Mutating a minibinder against a HAD family phosphatase

The target is a HAD family phosphatase from Candidatus Coproplasma: MKAVIFDLDGTLLDSMGLWRNAPAKYLKSLGVEAAPDLAEHFLPKTVRGGAEYLKEEYSLSVGLDEIADGVNGIMEDGYRRTIPLKEGVEQLLKALSERGIPMAIATATDRYLAEAALKRLDIAHYFKALCTCTELGVSKSDGPDVYFAAQKLLGVPADQCAVIEDSPHAARMARSAGFFTVGVKDVGGGNDQNKLIAASSVYTQSFVPTENVLKLLGID

The starting minibinder is: GIYEIGGKPIAIDPGDNINDYIIGIILNLLERLEEEYADNEDAVEELEDIMDEVENVDDWDEIEEAVEEFREEFGDDNELIEQILAIVEEQ

A model of the two together, with the target as the first chain:
Amino acid sequence: MKAVIFDLDGTLLDSMGLWRNAPAKYLKSLGVEAAPDLAEHFLPKTVRGGAEYLKEEYSLSVGLDEIADGVNGIMEDGYRRTIPLKEGVEQLLKALSERGIPMAIATATDRYLAEAALKRLDIAHYFKALCTCTELGVSKSDGPDVYFAAQKLLGVPADQCAVIEDSPHAARMARSAGFFTVGVKDVGGGNDQNKLIAASSVYTQSFVPTENVLKLLGID
Amino acid sequence: GIYEIGGKPIAIDPGDNINDYIIGIILNLLERLEEEYADNEDAVEELEDIMDEVENVDDWDEIEEAVEEFREEFGDDNELIEQILAIVEEQ
């Protein structure tokens, strides 16, 4: 592989536990009790898509933009202060950087949240590009556009560009678009690992040791 | 370590049992196959029997034969069946 595109949440960041709880916390702030299955309906969507689900399902009187901002607002403290890197991420980024492998991020998370975490964790300098689904007006479920935007900025053909993902649907989308795909386990996301393995070109339970990930990428 | 399942490299922790991953992947593919044949009661029954055998597998050759029989009877040219057979034949 000659370049790497990283997903953000559940791949670089140990953030999916907080995302599972965010919509219920938002509803509670409105005095609305969440159904037990709320996270399963919310997590596959963009924040905008999740806001549409919340508004319709719970008959909310507030506008979609206010709902989306409210959910993002609950997550903002985590991005600015507390969400850690997943284990082995910093070592992997250093190893790829030392080998001259250009890197980008493709994320469903809004830019201002992503940038806050990248700055706090001091990893922003590793990435040539940060591409967001929101700014492109797309989702990872509807098409590969966010991966192609990152690939274009990296200047590497899709078949020499790896996408690292924790979501089975996102990994399948990237692979069907011609990217080499690495599925990575994320405990907080609760994704079915067998579905992720089936969707991906290769799979890893973690980024530790770094040498295993480099081997899966075909990088010496 | 790094293992191959159906020609796909998989890195798992040394303490994990690779056989559990193999069984889980085959069961997932069989469940997806069952969804494709949901309107055919005989096909569904056969797939459920195969899934029970996979859960308690003793002899992978018996699993292979059962899947090949399903393909001959119900599902020529199905990509899921070919993926299942590729994994089972390696065992």

Every structure and outcome here is a computed prediction, with nothing measured by experiment.

Step 1. The starting binder is the current lead. Its Lys8 hydrogen-bonds to the target backbone at Ile197, Ala198 and Ser200, close to the target's like-charged Arg175, while its Asp13 and Asp16 hydrogen-bond to target Gln205. Does p.Lys8His/p.Asp13Leu/p.Asp16Ile help or hurt?

Result: Hurts, in the prediction. No reliable binding position emerges. Lost polar contacts may be responsible, but no single mutation can be blamed.

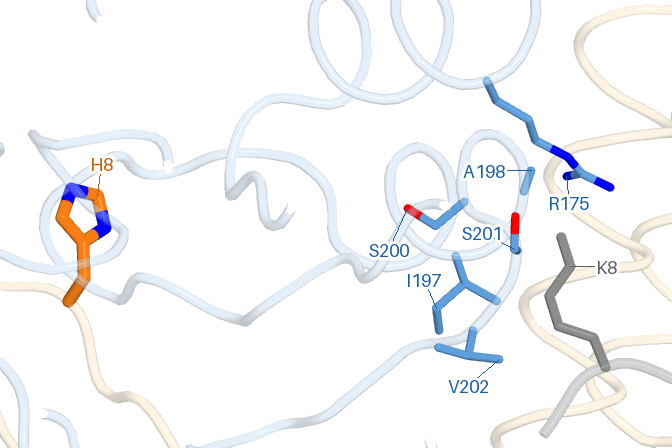
The p.Lys8His site, overlaid on the earlier pose near target Arg175, Ile197 and Ser201, with the old side chain gray, the new one orange and target residues blue. Here and below, any dashes link polar atoms that lie close in one sampled model; only those that persist from model to model count as bonds in the text.

Step 2. Binder Ile10, in the second strand, rests against target Ile197 and Tyr203. Would p.Ile10Ala strengthen the grip?

Result: No, the predicted grip weakens. The binder's placement becomes uncertain, probably because alanine is too small to cover this hydrophobic patch.

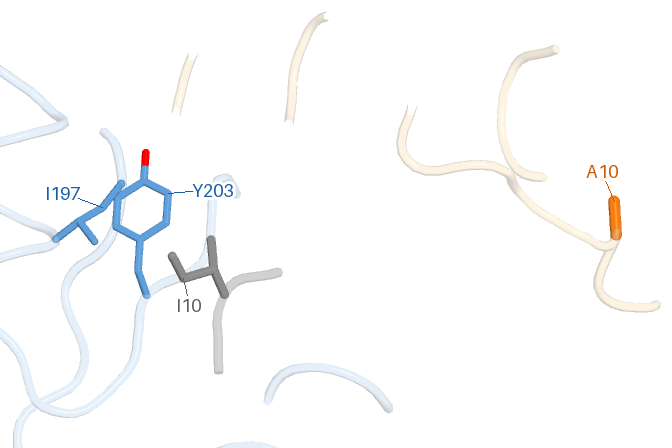
The p.Ile10Ala site, overlaid on the earlier pose, with target Ile197 and Tyr203.

Step 3. Binder Asp16 hydrogen-bonds to target Gln205 from a loop. Rate p.Asp16Tyr: helps, hurts, or neutral?

Result: Hurts, as modelled. No convincing complex forms. A bulky ring likely cannot reproduce the short carboxylate's hydrogen bond.

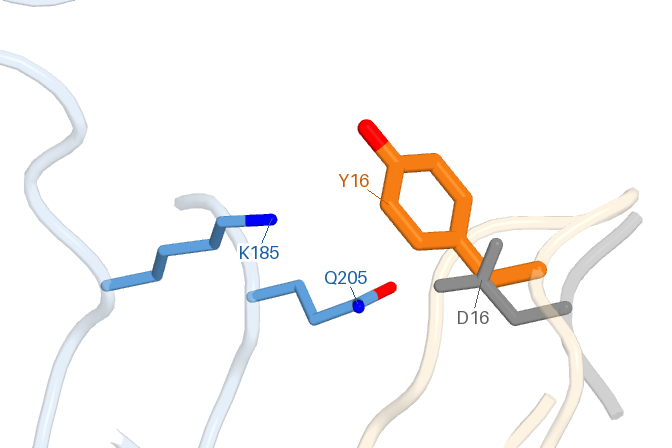
The p.Asp16Tyr site with target Lys185 and Gln205.

Step 4. In the binder's second strand, Lys8 touches target Ile197 and Ser201, Pro9 lies against target Val202 and pairs with the Tyr203 backbone, and Ile12 grazes target Gln205. Which way does p.Lys8Trp/p.Pro9Trp/p.Ile12Tyr shift affinity?

Result: Downward; predicted affinity drops. The docking is unreliable. Three large aromatics may crowd the strand, though their effects cannot be separated here.

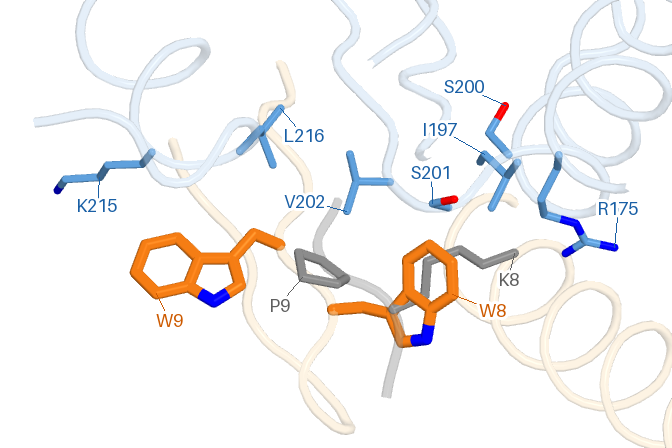
The p.Lys8Trp/p.Pro9Trp sites with target residues including Ile197, Val202 and Leu216.

Step 5. Binder Ile12 has only that glancing contact with target Gln205. Does p.Ile12Tyr alone help or hurt?

Result: It is predicted to hurt. The pose is again uncertain, perhaps because isoleucine supports the binder's own fold. Since this mutation suffices to do harm, step 4 says little about the tryptophans.

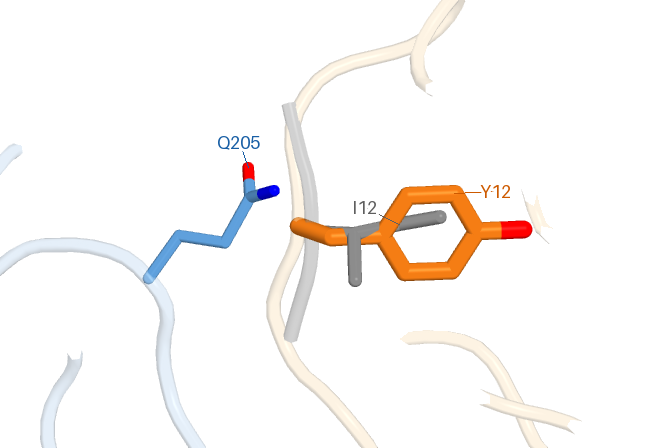
The p.Ile12Tyr site with target Gln205.

Step 6. Would p.Ile10Leu strengthen the grip where binder Ile10 meets target Ile197 and Tyr203?

Result: Yes, predicted binding strengthens, and this becomes the current lead. Leucine keeps both contacts, and binder Asn28 now touches target Asn194. The same hydrophobic bulk, branched differently, may seat the binder better.

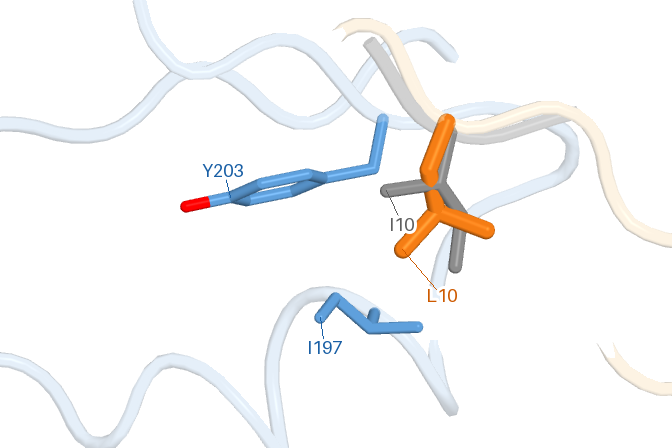
The p.Ile10Leu site with target Ile197 and Tyr203.

Step 7. Binder Asp16 still hydrogen-bonds to target Gln205. How does p.Asp16Pro rate: helpful, harmful, or neutral?

Result: Very harmful, in the prediction. The binder finds no dependable position. Proline, like tyrosine, removes the carboxylate, and it may also distort the loop.

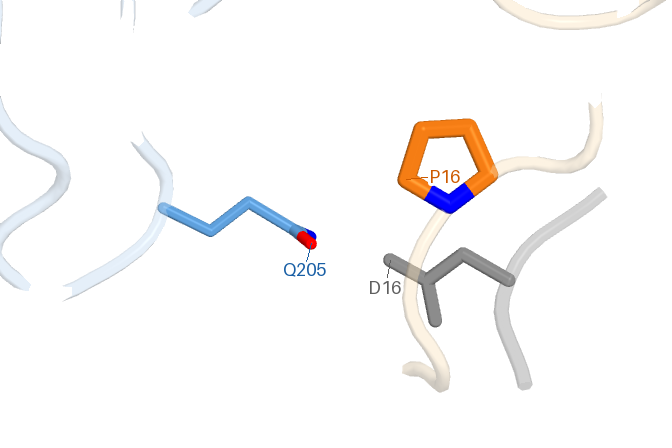
The p.Asp16Pro site, overlaid on the earlier pose, with target Gln205.

Step 8. Gln83, in the binder's fourth helix, makes no lasting contact with the target. In which direction does p.Gln83Asn move affinity?

Result: Downward, as computed. Asn83 also stays off the target, and binder Asn28 loses its contact with target Asn194. Asparagine suits helices less well than glutamine, so the effect may be indirect.

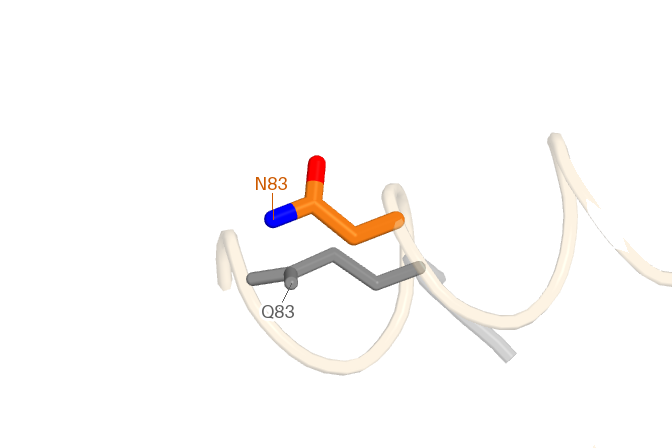
The p.Gln83Asn site, with no target residue near enough to draw.

Step 9. Binder Ile87, in the same helix, also lies away from the target. Does p.Ile87Leu help or hurt?

Result: Hurts, according to the model. Binder Ile12 gains contact with target Tyr203, but binder Asp13 and Asn28 lose packing against target Gln205 and Asn194, respectively. Leu87 itself stays off the target, leaving the cause unclear.

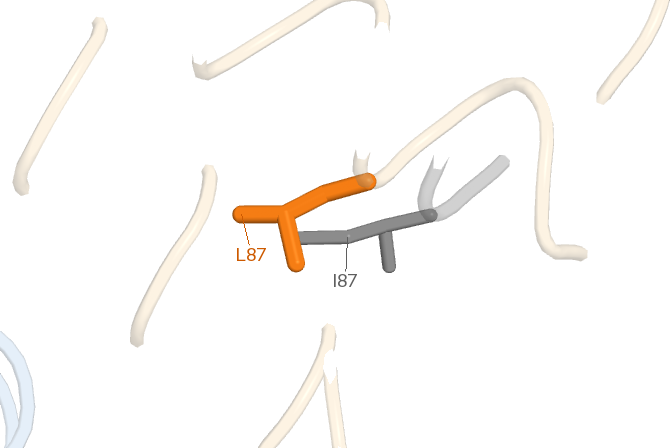
The p.Ile87Leu site, with no target residue near enough to draw.

Step 10. Binder Lys8 bonds to the target backbone near Arg175, Pro9 sits against target Val202, and Leu10 covers target Ile197 and Tyr203. Would p.Lys8Ile/p.Pro9Leu/p.Leu10Ile tighten the grip?

Result: Yes, predicted binding strengthens greatly, making this the current lead. Binder Ile8 only brushes target Ser201, Leu9 adds target Leu216 while keeping the strand pairing, and Ile10 retains both partners.

The pose shifts: binder Tyr21 gains target Gln193 and Tyr203, and binder Ile23 gains target Asn194, while binder Ile2, Ile25 and Asn28 each lose a contact. Removing a positive charge near target Arg175 and replacing a strand proline could both help, but neither is tested alone.

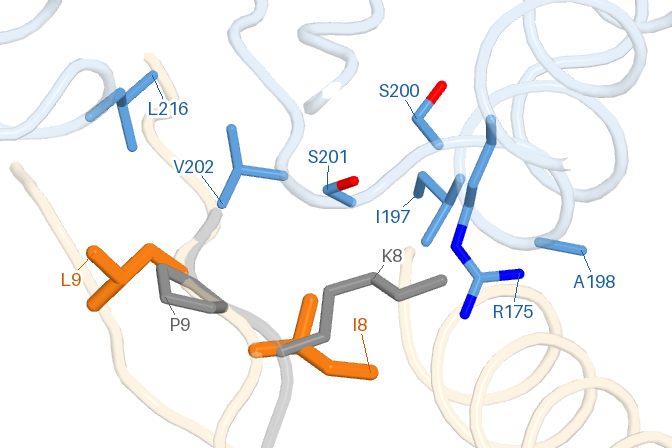
The p.Lys8Ile/p.Pro9Leu sites with target residues including Arg175, Ser201, Val202 and Leu216.

Step 11. Binder Ala11 pairs with the target backbone at Tyr203 and Gln205 and touches Thr204. Binder Asp13 contacts target Gln205, and Glu35, in the binder's first helix, forms a salt bridge with target Arg175. Rate p.Ala11Leu/p.Asp13Glu/p.Glu35Gln: helps, hurts, or neutral?

Result: Hurts badly, as predicted. Binder Leu11 additionally reaches target Asn212 and Leu216, and Glu13 keeps its contacts, but neutral Gln35 loses the salt bridge. That loss or crowding at position 11 may be responsible.

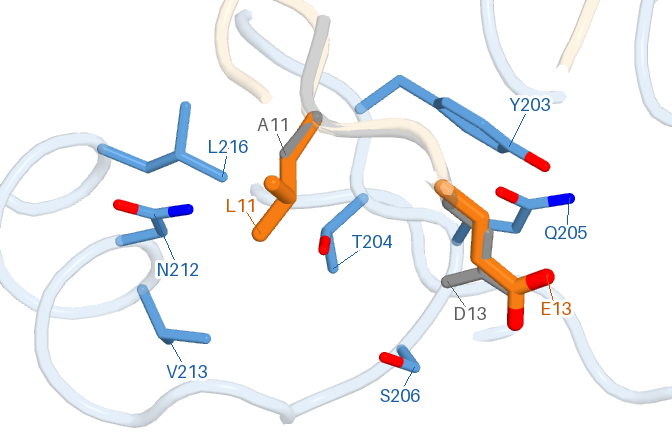
The p.Ala11Leu/p.Asp13Glu sites with target residues including Thr204, Gln205, Asn212 and Leu216.

Step 12. Binder Asp16 bonds to target Gln205. In the binder's first helix, Ile25 skims target Ile197, and Arg32 bonds to the target's Ser201 backbone near Arg175. Which way does p.Asp16Ile/p.Ile25Trp/p.Arg32Glu send affinity?

Result: Sharply downward, in the model. The binder shifts, and its Trp25 bonds to target Asn194 and leans on Ile197. However, binder Ile16 loses the hydrogen bond, and Glu32 lands near the target's like-charged Asp192. Either cost could outweigh the gains.

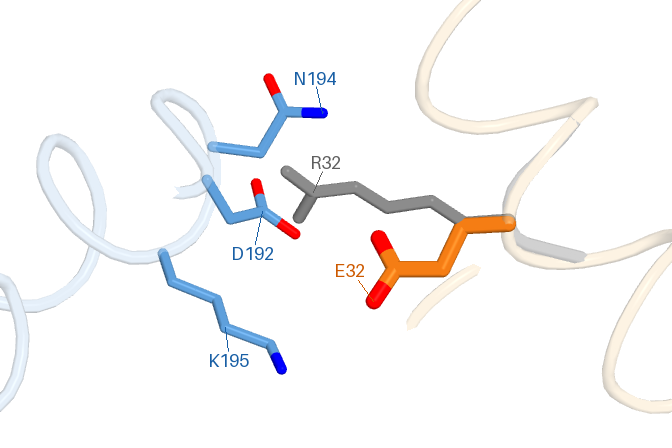
The p.Arg32Glu site, with the earlier binder overlaid on the new pose, near target Asp192, Asn194 and Lys195.

Step 13. Binder Ile10, now following Ile8 and Leu9, contacts target Ile197 and Tyr203. Does p.Ile10Leu help or hurt here?

Result: It hurts predicted binding. Leucine keeps both partners and binder residues 11 and 12 gain contacts, but binder Asp13 and Tyr21 lose packing against target Gln205 and Gln193, respectively. The same mutation helped in step 6, so the better shape apparently depends on its neighbours and the pose.

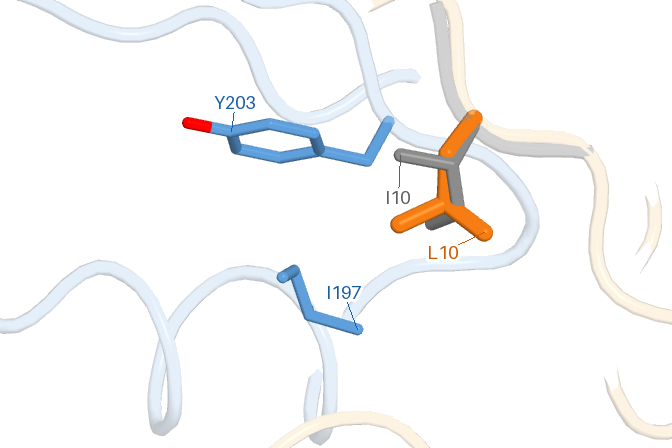
The p.Ile10Leu site with target Ile197 and Tyr203.

Step 14. Binder Leu9 touches target Val202 and Leu216 and pairs with the Tyr203 backbone. Would p.Leu9Ile strengthen the grip?

Result: No, the modelled grip weakens greatly. No trustworthy pose remains. Branching next to the backbone may fit poorly where the strands meet.

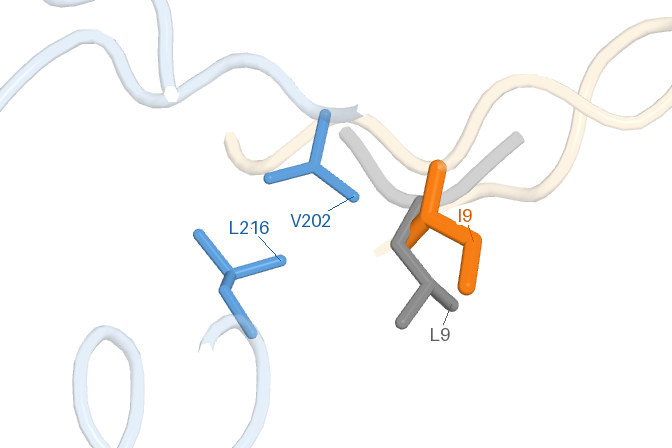
The p.Leu9Ile site with target Val202 and Leu216.

Step 15. Gly24, in the binder's first helix, hydrogen-bonds through its backbone to target Asn194. Is p.Gly24Ser helpful, harmful, or neutral?

Result: Very harmful, by prediction. The binder cannot be placed with confidence. The helix probably approaches the target too closely to accommodate even a small side chain.

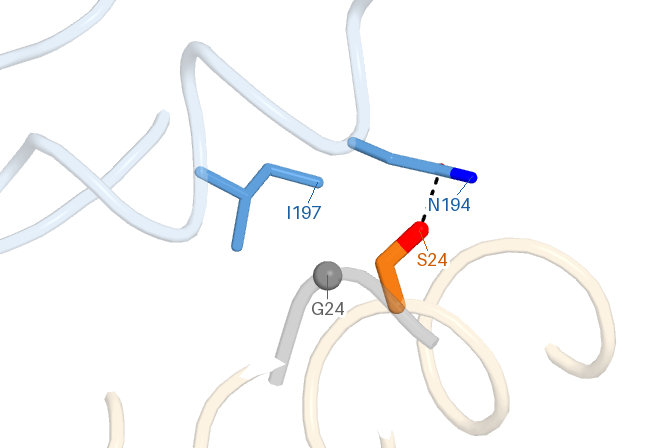
The p.Gly24Ser site with target Asn194 and Ile197.

Step 16. Binder Ala11 pairs with the target strand and touches its Thr204. In which direction does p.Ala11Phe shift affinity?

Result: Downward; predicted affinity drops steeply. The pairing survives, and the ring adds target Ser206, Val208, Pro209 and Asn212. As with leucine in step 11, extra contacts accompany a worse outcome, suggesting that bulk here strains the fit.

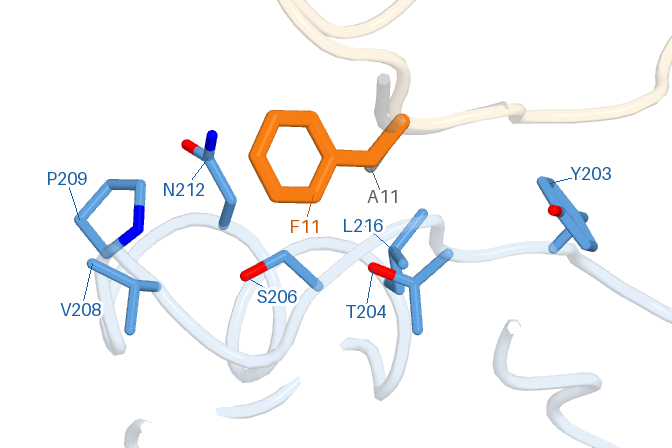
The p.Ala11Phe site with target residues including Thr204, Val208, Pro209 and Asn212.

Step 17. Binder Ile8 makes only light contact with target Ser201. Does p.Ile8Phe help or hurt?

Result: Helps, in the prediction, and this becomes the current lead. The ring lies against target Ile197, Ser201, Val202 and Tyr203, although binder Leu9 loses target Leu216. Phenylalanine likely covers a largely hydrophobic patch that isoleucine left open.

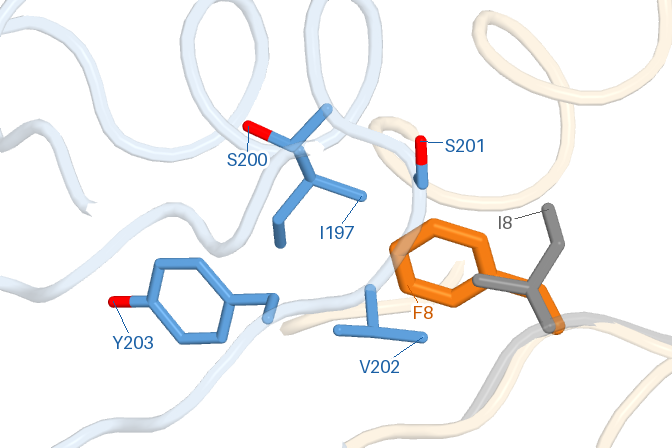
The p.Ile8Phe site with target Ile197, Ser200, Ser201, Val202 and Tyr203.

The best design overall carries p.Lys8Phe/p.Pro9Leu relative to the start and is predicted to bind far better, with a confidently modelled interface: GIYEIGGFLIAIDPGDNINDYIIGIILNLLERLEEEYADNEDAVEELEDIMDEVENVDDWDEIEEAVEEFREEFGDDNELIEQILAIVEEQ

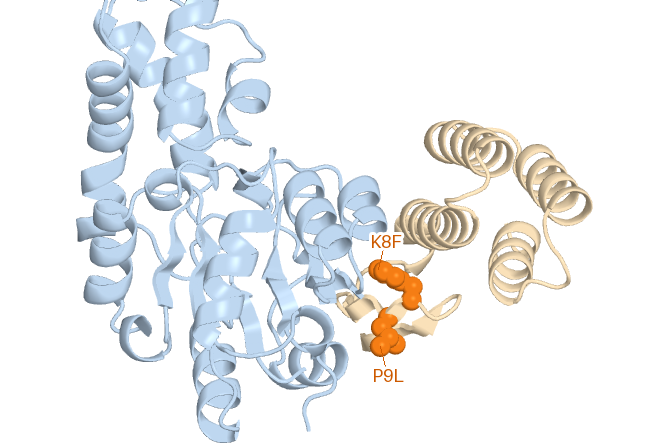
The final complex, with the target pale blue, the binder pale orange and side chains that differ from the start as orange spheres.

The predictions favor a binder strand that pairs with the target backbone at Tyr203 and Gln205. Along it, they favor Phe8 over the target's Ile197 to Tyr203 patch, Leu9 against target Val202, and a small Ala11 beside target Thr204. Binder position 10 needs a medium-sized hydrophobic side chain against target Tyr203, with isoleucine preferred once its neighbours have changed. In the following loop, the Asp13 backbone and Asp16 hold target Gln205.

On the binder's first helix, the predictions favor Gly24 at target Asn194. The best design also packs binder Tyr21 against target Gln193, Ile197 and Tyr203, and pairs binder Glu31 and Glu35 with target Arg172 and Arg175, though none of these three is tested alone. The predictions argue against bulk at binder positions 11 and 12, isoleucine at 9, alanine at 10, serine at 24 and replacing Asp16. Even conservative mutations away from the interface can cost predicted affinity, and extra contacts do not guarantee a gain.